# Side-chain replacements in a minibinder for an AAA domain protein

Our target was an AAA domain protein, or possibly one domain of it, from unclassified Peptostreptococcaceae. The site lay mostly near its N-terminus, across several strands and the adjoining loops.

Target sequence: MFMKHLVLDLGKKFDGKKCYVLIDRNVIISGQTGCGRSTYAKFLASQDDMVEFTDDVATLDNLKPNTKLVILDDVYKVEDQLGLQEKIEELNKKDIYVGLVVISSRHINKIDIREAYVLRIKTSIENDRSIIFEDNNNMTQLLFDIE

Starting binder: DLVKELKRYLKREVKKFARKVKRVLKLKVSNEEKKERIKQLQKAAVRKMHGEVMKELDQHDFTDKETDRVMAALLAAMDSVHDIAMAAEALLNQ

Computed backbone of the complex, before any changes:
């Protein structure tokens, strides 16, 4: 089965240009409690019906036929991380990717997700938010202005 | 005009992909191996087109309208690549 390709707008760079990314690997969305991870994940999911958002790991076994990216929130609730990794690998063989919403890497330290896109949400004292997007050796700072 | 040049580039890349698929369909290998090779060709073509468009968008000051036109052309090219792959799969499943 040949899957359609998914391009997402991750947000604006400081020069005002949008950051468009081809979703061809798993995604990690991280940040401290209250930083807006779920809000940002839902923003990504709102862009395209090929993106599913869930906080229930069982959803990974019952995806819509056209899903290209499934974003799993509240990963800390998943007790069987090896089972989750096996499921992610199974989905990746079908060119379906998983986004993991986490507070820190220690919530997924038993999950081997190599070459994932990493989106780290940071908050400033003045309530300004930004995202550090990592793509292999490149880091891009994005504005986090979700309404 | 840079938008027209990118559109022409994207059309050429779709045609290159179509030719590569045609060559795979003629190979003396199993249909499952043909499908896998076409899948890898599709991924490579899409990554190449996306990468070139992102490079050009970063290197030049496109207006928002020009950016929308380029992104629409990129998505249409990706859809064309997908349609070619699906048509090839339909032939292999006969």
């Amino acid at each position: 089965m040949f899957m359609k390709h998914l391009v997402l707008d991750l947000g604006k760079k400081f020069d005002g240009k949008k950051c468009y990314v081809l979703i061809d690997r798993n995604v990690i969305i991280s940040g401290q409690t209250g930083c807006g991870r779920s809000t940002y994940a839902k923003f990504l999911a709102s862009q395209d019906d090929m993106v599913e958002f869930t906080d229930d790991v069982a959803t990974l076994d019952n995806l819509k036929p056209n899903t290209k990216l499934v974003i799993l929130d509240d990963v800390y609730k998943v007790e069987d991380q090896l089972g989750l990794q096996e499921k992610i690998e199974e989905l990746n063989k079908k060119d379906i990717y998983v986004g993991l919403v986490v507070i820190s890497s220690r919530h997924i330290n038993k999950i081997d997700i190599r070459e994932a896109y990493v989106l780290r949400i940071k908050t400033s004292i003045e309530n300004d938010r930004s995202i550090i997007f990592e793509d292999n050796n490149n880091m891009t700072q994005l504005l986090f202005d979700i309404e | 005009d840079l938008v027209k040049e990118l559109k022409r580039y994207l059309k050429r890349e779709v045609k290159k992909f179509a030719r590569k698929v045609k060559r795979v369909l003629k190979l003396k290998v199993s249909n499952e191996e043909k499908k896998e090779r076409i899948k890898q060709l599709q991924k490579a073509a899409v990554r190449k087109m996306h990468g070139e468009v992102m490079k050009e968008l970063d290197q030049h000051d496109f207006t928002d309208k020009e950016t929308d036109r380029v992104m629409a052309a990129l998505l249409a090219a990706m859809d064309s690549v997908h349609d070619i792959a699906m048509a090839a799969e339909a032939l292999l499943n006969q």

The 94-residue binder faced this site with its second and third helices. Every structure here was modelled, and every binding outcome was predicted from those models rather than measured. At each step, a script made replacements in the best design so far.

## K39E + H82Y

We began with binder K39, which touched target F2, hydrogen-bonded to the K93 backbone and formed a salt bridge with D95. Binder H82 lay against target F2 and K4, hydrogen-bonding to the F2 backbone.

Relative to the starting design, K39E + H82Y weakened the predicted association. Y82 added target M3 but lost the hydrogen bond, while E39 put a negative charge beside target D95. Repulsion there was a plausible cause, and the starting design stayed.

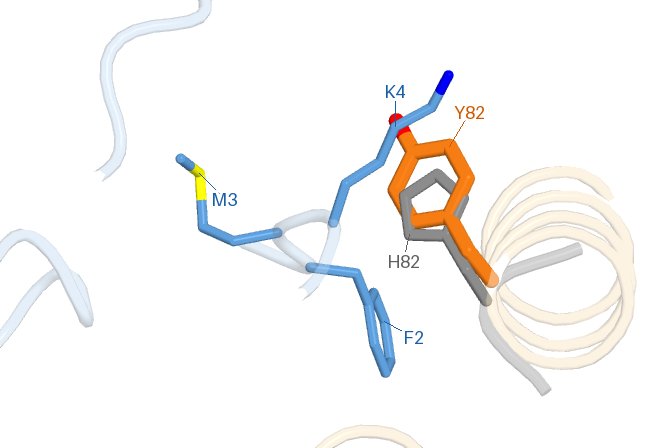
Close-up of H82Y with target F2, M3 and K4, showing the old side chain in gray, the new one in orange and target residues in blue. In every panel, a dashed line is a polar contact in that particular model; the text goes by what most predictions agree on, which may be fewer bonds.

## H50F + D64N

Binder H50 rested on target V21 and L22 and hydrogen-bonded to the backbone of Y20 and L22. Binder D64 had no lasting contact.

Of the two designs, the better predicted binder was the variant. F50 gave up the hydrogen bonds but spread across target V7, Y20, V21 and L22. Since N64 also stayed off the target, the likelier explanation was a nonpolar ring covering a hydrophobic patch. Both replacements were carried forward.

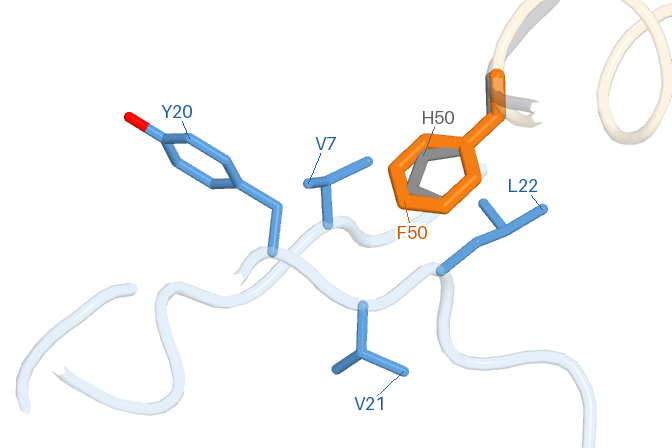
Close-up of H50F with target V7, Y20, V21 and L22.

## I38L + L75A

Here binder I38 touched target F2, and binder L75 touched target V7.

Carrying I38L + L75A, the binder was expected to attach about as firmly as before. L38 still reached F2, while A75 fell short of V7, suggesting that this contact was dispensable. Neither replacement was kept.

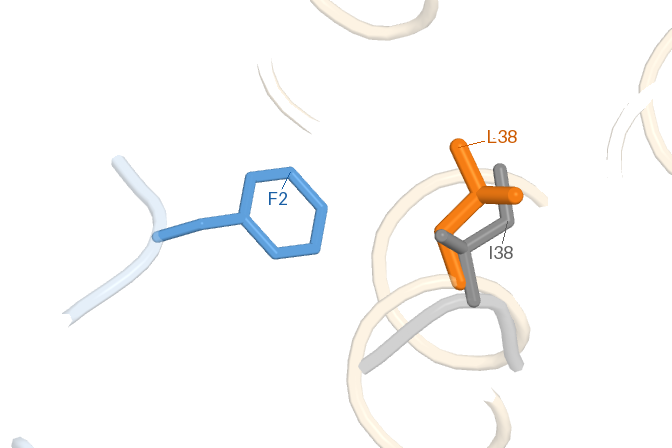
Close-up of I38L with target F2.

## K35L + F50Y + M54L

Binder K35 only grazed target F2. Binder F50 covered the patch around target L22, and binder M54 leaned on target Y20.

Put simply, this trio was predicted to stick far less tightly than the best design so far. L35 settled against F2, but L54 nearly lost Y20. Y50 made backbone hydrogen bonds to target Y20 and L22 while losing V7, much like the original histidine. Reduced nonpolar coverage probably mattered, and we left the trio behind.

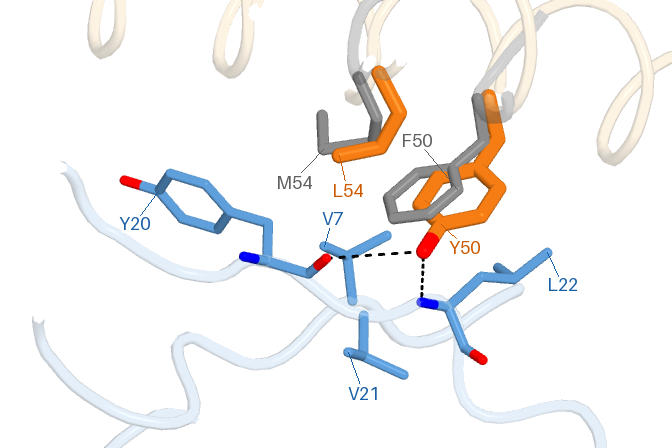
Close-up of F50Y + M54L with target V7, Y20, V21 and L22.

## D58S + E89D

Binder D58 formed a salt bridge with target K13, and binder E89 lay against target M1 and F2.

Compared with the best design so far, D58S + E89D left the computed association essentially unaltered. S58 lost the bridge, and the shorter D89 retained only F2. Both lost contacts seemed to contribute little, and the pair was not adopted.

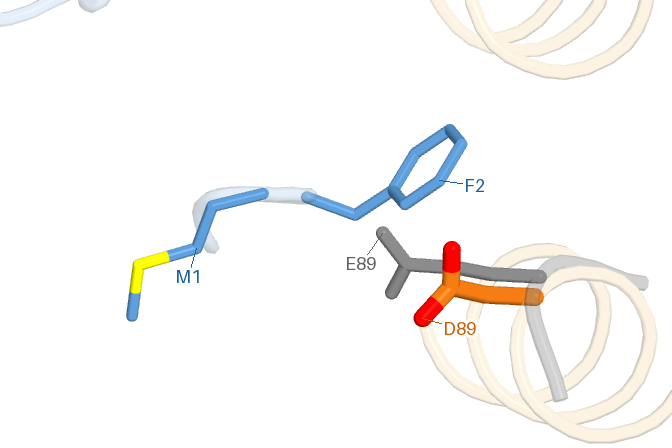
Close-up of E89D with target M1 and F2.

## Q42R + R47P + F50Y

Binder Q42 touched target H5, binder R47 paired with target D24, and binder F50 sat on the hydrophobic patch.

Between this variant and the best design so far, the prediction favored the latter by a wide margin. R42 gained a hydrogen bond to target H5 and a salt bridge with D95, but binder K39 lost its own bridge to D95. P47 let go of D24, and Y50 again lost target V7. Proline, which lacks a backbone NH, may also have strained the helix. Nothing was kept.

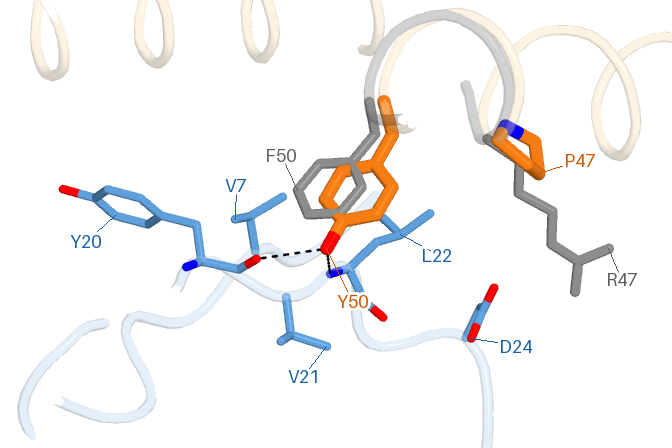
Close-up of F50Y + R47P with target V7, Y20, V21, L22 and D24.

## F50M + E89Q

Before this step, binder F50 spanned target V7, Y20, V21 and L22, and binder E89 touched target M1 and F2.

With F50M + E89Q, the binder was predicted to attach less firmly and was set aside. M50 reached the same residues as phenylalanine, and Q89 lost M1, as D89 had without apparent cost. The contacts thus explained little, though a flexible chain might fit the patch less well than a flat ring.

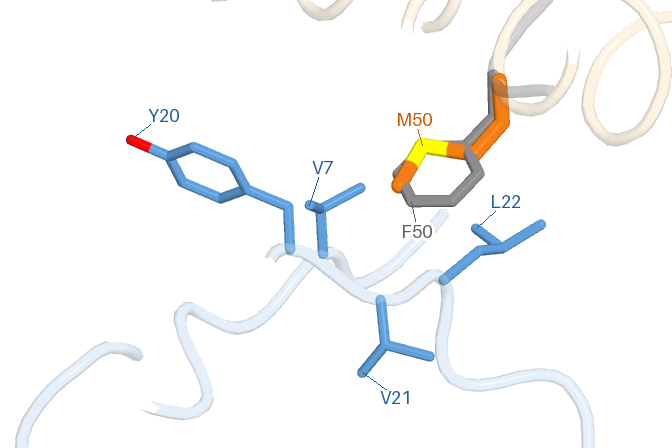
Close-up of F50M with target V7, Y20, V21 and L22.

## K39M + F50Y + H82F

Binder K39 bridged to target D95, binder F50 covered the patch, and binder H82 hydrogen-bonded to the target F2 backbone.

In short, these replacements loosened the modelled grip, and none was retained. M39 and F82 still touched F2 but lost those polar interactions. Y50 hydrogen-bonded to the target Y20 backbone and again missed V7. Tyrosine's hydroxyl plausibly drew the ring toward backbone at the expense of nonpolar contact.

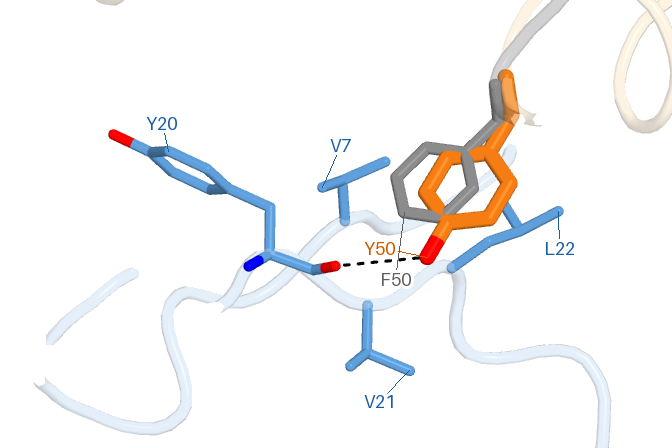
Close-up of F50Y with target V7, Y20, V21 and L22.

## Q42A + D58A + H82Y

Binder Q42 rested on target H5, binder D58 paired with target K13, and binder H82 met target F2 and K4.

Against the best design so far, this combination made no clear difference to the predicted association and was not taken forward. Both alanines had little contact. Y82 exchanged its predecessor's hydrogen bond for contact with target M3, and binder D79 gained a salt bridge with target K4. Tolerance of H82Y here pointed toward K39E as the problem in the first step.

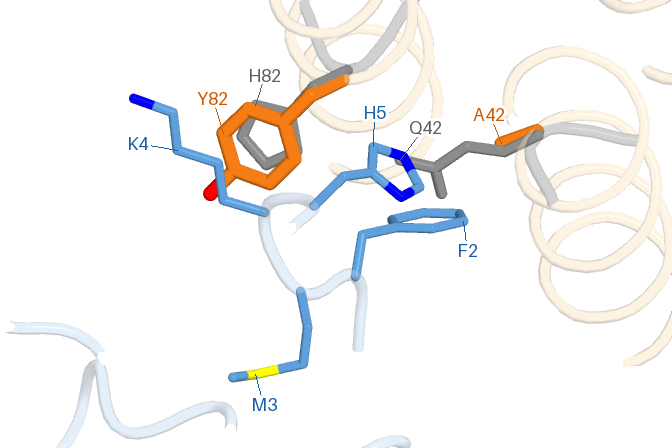
Close-up of H82Y + Q42A with target F2, M3, K4 and H5.

## F50L + H82W

Binder F50 lay across the hydrophobic patch, while binder H82 touched target K4 and bonded to the F2 backbone.

Of the two designs, the best so far remained much the stronger predicted binder. W82 preserved histidine's contacts, but L50 reached only target L22. Being hydrophobic was apparently not enough without the ring's breadth.

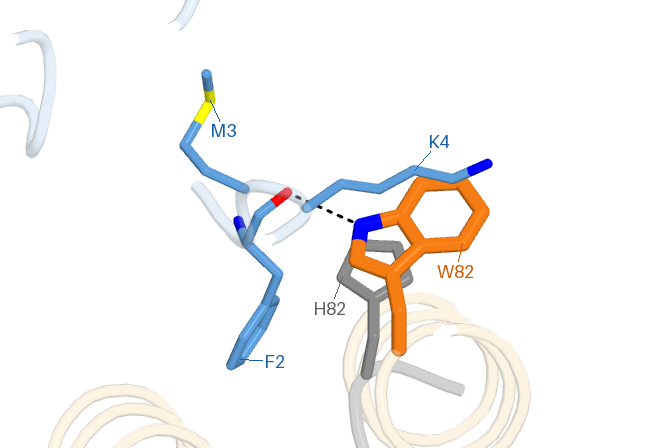
Close-up of H82W with target F2, M3 and K4.

## K35P + F50D + H82W

Binder K35 brushed target F2, binder F50 occupied the patch, and binder H82 sat against target F2 and K4.

Carrying all three replacements, the binder was expected to hold far less firmly, so they were dropped. P35 and W82 kept the old contacts, whereas D50 touched only target L22. Placing a carboxylate against nonpolar surface was probably costly, and proline may have disturbed the helix.

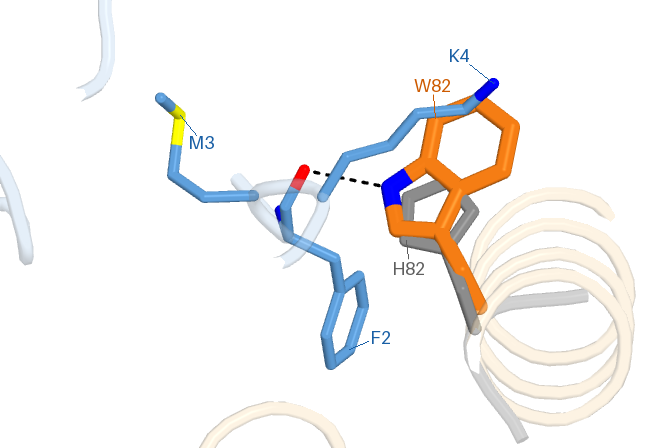
Close-up of H82W with target F2, M3 and K4.

## R47K + D58A

Binder R47 and D58 formed salt bridges with target D24 and K13, respectively.

Put simply, R47K + D58A was predicted to stick about as well as before. K47 merely skimmed target L22, and A58 had no stable contact, so both bridges were gone. Water competes well for charged groups, which may explain their small contribution. The best design so far stood.

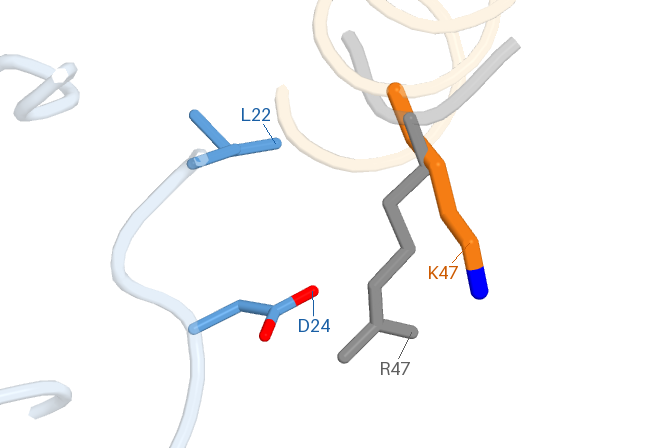
Close-up of R47K with target L22 and D24.

## F50R + M71T + L75M

Binder F50 covered the patch, with binder M71 touching target Y20 and binder L75 touching target V7.

Relative to the best design so far, these replacements greatly weakened the predicted association and were discarded. The variant could not be placed reliably on the target, so its contacts were unknown. A charged arginine facing the hydrophobic patch was one plausible cause.

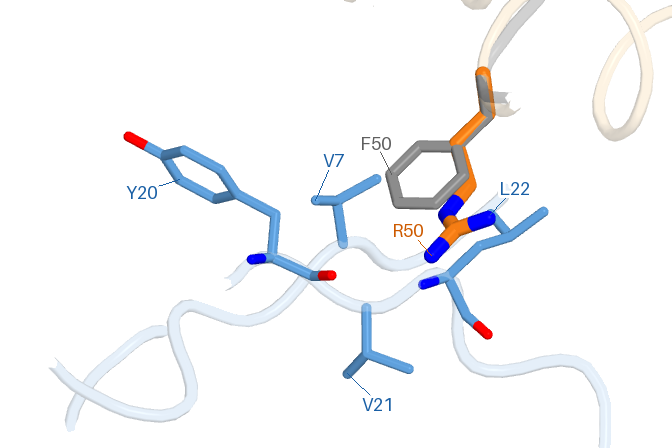
Close-up of F50R with target V7, Y20, V21 and L22, the variant being laid onto the earlier design's pose.

## R47Y + F50A + E89R

Binder R47 paired with target D24, binder F50 filled the patch, and binder E89 touched target M1 and F2.

The better predicted binder, by far, was the best design so far, which we kept. The variant's position on the target was too uncertain to interpret. Removing the ring at 50 may have contributed, alongside the charge changes at 47 and 89.

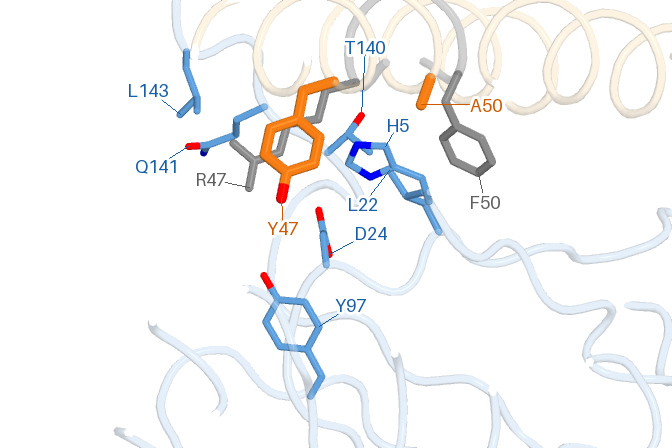
Close-up of R47Y + F50A with target residues including H5, L22, D24 and Y97.

## K39R + F50A

Binder K39 touched target F2 and bridged to D95, while binder F50 spanned the patch.

With K39R + F50A, the binder was expected to attach less firmly, and the pair was dropped. R39 preserved lysine's contacts and added a hydrogen bond to the target K93 backbone. A50 touched only target L22. Although binder M54 now reached target V21, that apparently could not make up for the missing ring.

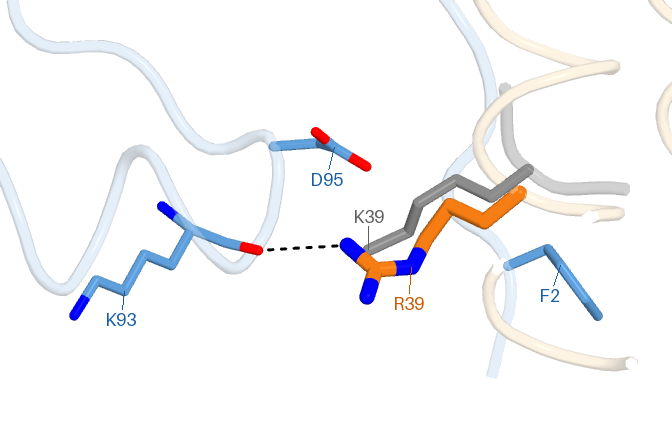
Close-up of K39R with target F2, K93 and D95.

## K39Y + Q42V + A85H

Binder K39 met target F2 and D95, binder Q42 touched target H5, and binder A85 lay against target F2.

In short, this trio was predicted to stick more tightly, and it became the best design so far. Y39 lay against F2 and hydrogen-bonded to D95, H85 also touched F2, and V42 hardly reached H5. Elsewhere, binder I38 lost F2, binder K43 lost its bridge to D95, and binder H82 lost its hydrogen bond. Aromatic rings around F2 may have outweighed those losses, though no replacement was tested alone.

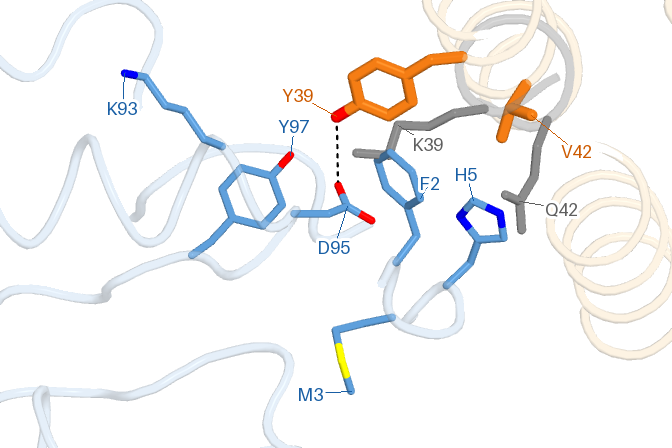
Close-up of K39Y + Q42V with target F2, M3, H5, K93, D95 and Y97.

## Y39V + M78K + H85A

Binder Y39 and H85 both touched target F2, with Y39 also bonding to D95. Binder M78 lay against target H5, V7 and L22.

Compared with our new best, this combination sharply weakened the computed association and was not kept. V39 lost contact, A85 touched target M3 instead, and binder M86 also lost F2. K78 retained only H5. Uncovering F2 and bringing a charge near the hydrophobic patch could both have hurt.

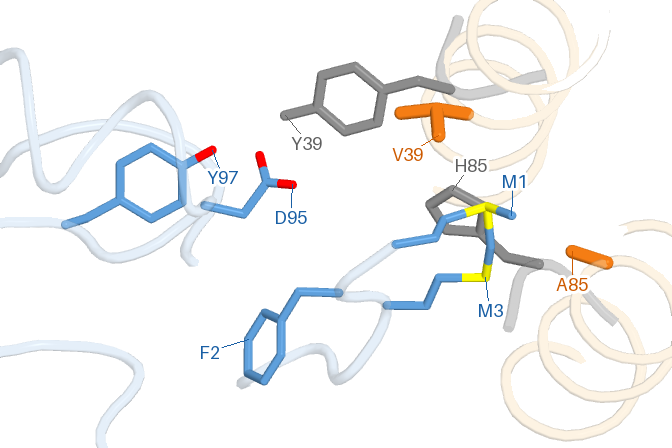
Close-up of Y39V + H85A with target M1, F2, M3, D95 and Y97.

## Y39N + F50M

Binder Y39 engaged target F2 and D95, and binder F50 covered the patch.

Of the two designs, the better predicted binder was the best so far. N39 lost the hydrogen bond and scarcely reached F2, while M50 again kept phenylalanine's neighbors. The shorter side chain at 39 and the absent ring at 50 may each have contributed.

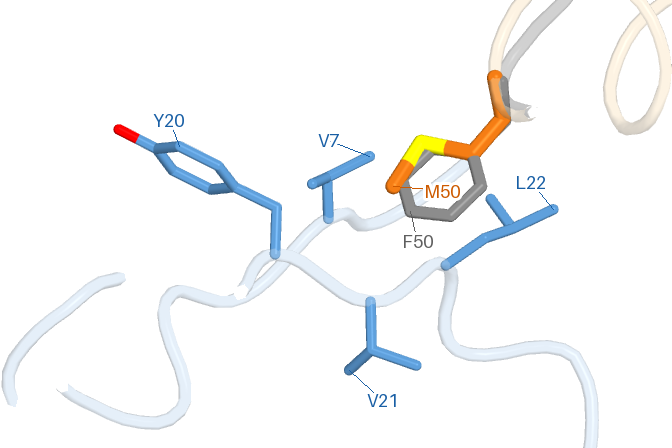
Close-up of F50M with target V7, Y20, V21 and L22.

## What the predictions favored for this target

The overall best design carried K39Y + Q42V + H50F + D64N + A85H. It had a confidently modelled interface and was predicted to bind far better than the start.

Final binder: DLVKELKRYLKREVKKFARKVKRVLKLKVSNEEKKERIYQLVKAAVRKMFGEVMKELDQHDFTNKETDRVMAALLAAMDSVHDIHMAAEALLNQ

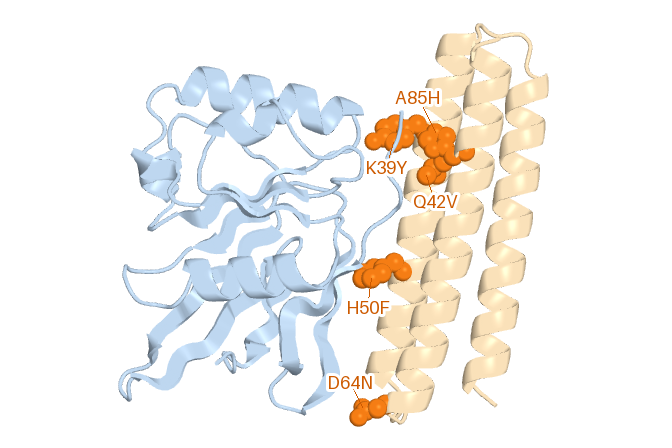
The final complex, with the target in pale blue, the binder in pale orange and side chains differing from the start as orange spheres.

The predictions favored covering two nonpolar areas. At target V7, Y20, V21 and L22, they favored phenylalanine at binder position 50, supported by methionines at 54, 71 and 78. Every variant that replaced F50 fared worse, although each carried other changes. At target F2, they favored binder Y39, whose hydroxyl also reached target D95, together with H85 and M86.

Binder positions 42, 58 and 75 seemed tolerant, and the salt bridges to target K13 and D24 looked optional. The predictions argued against small, polar or charged side chains at 50, lysine at 78, an acidic or short side chain at 39, and proline within the binding helix.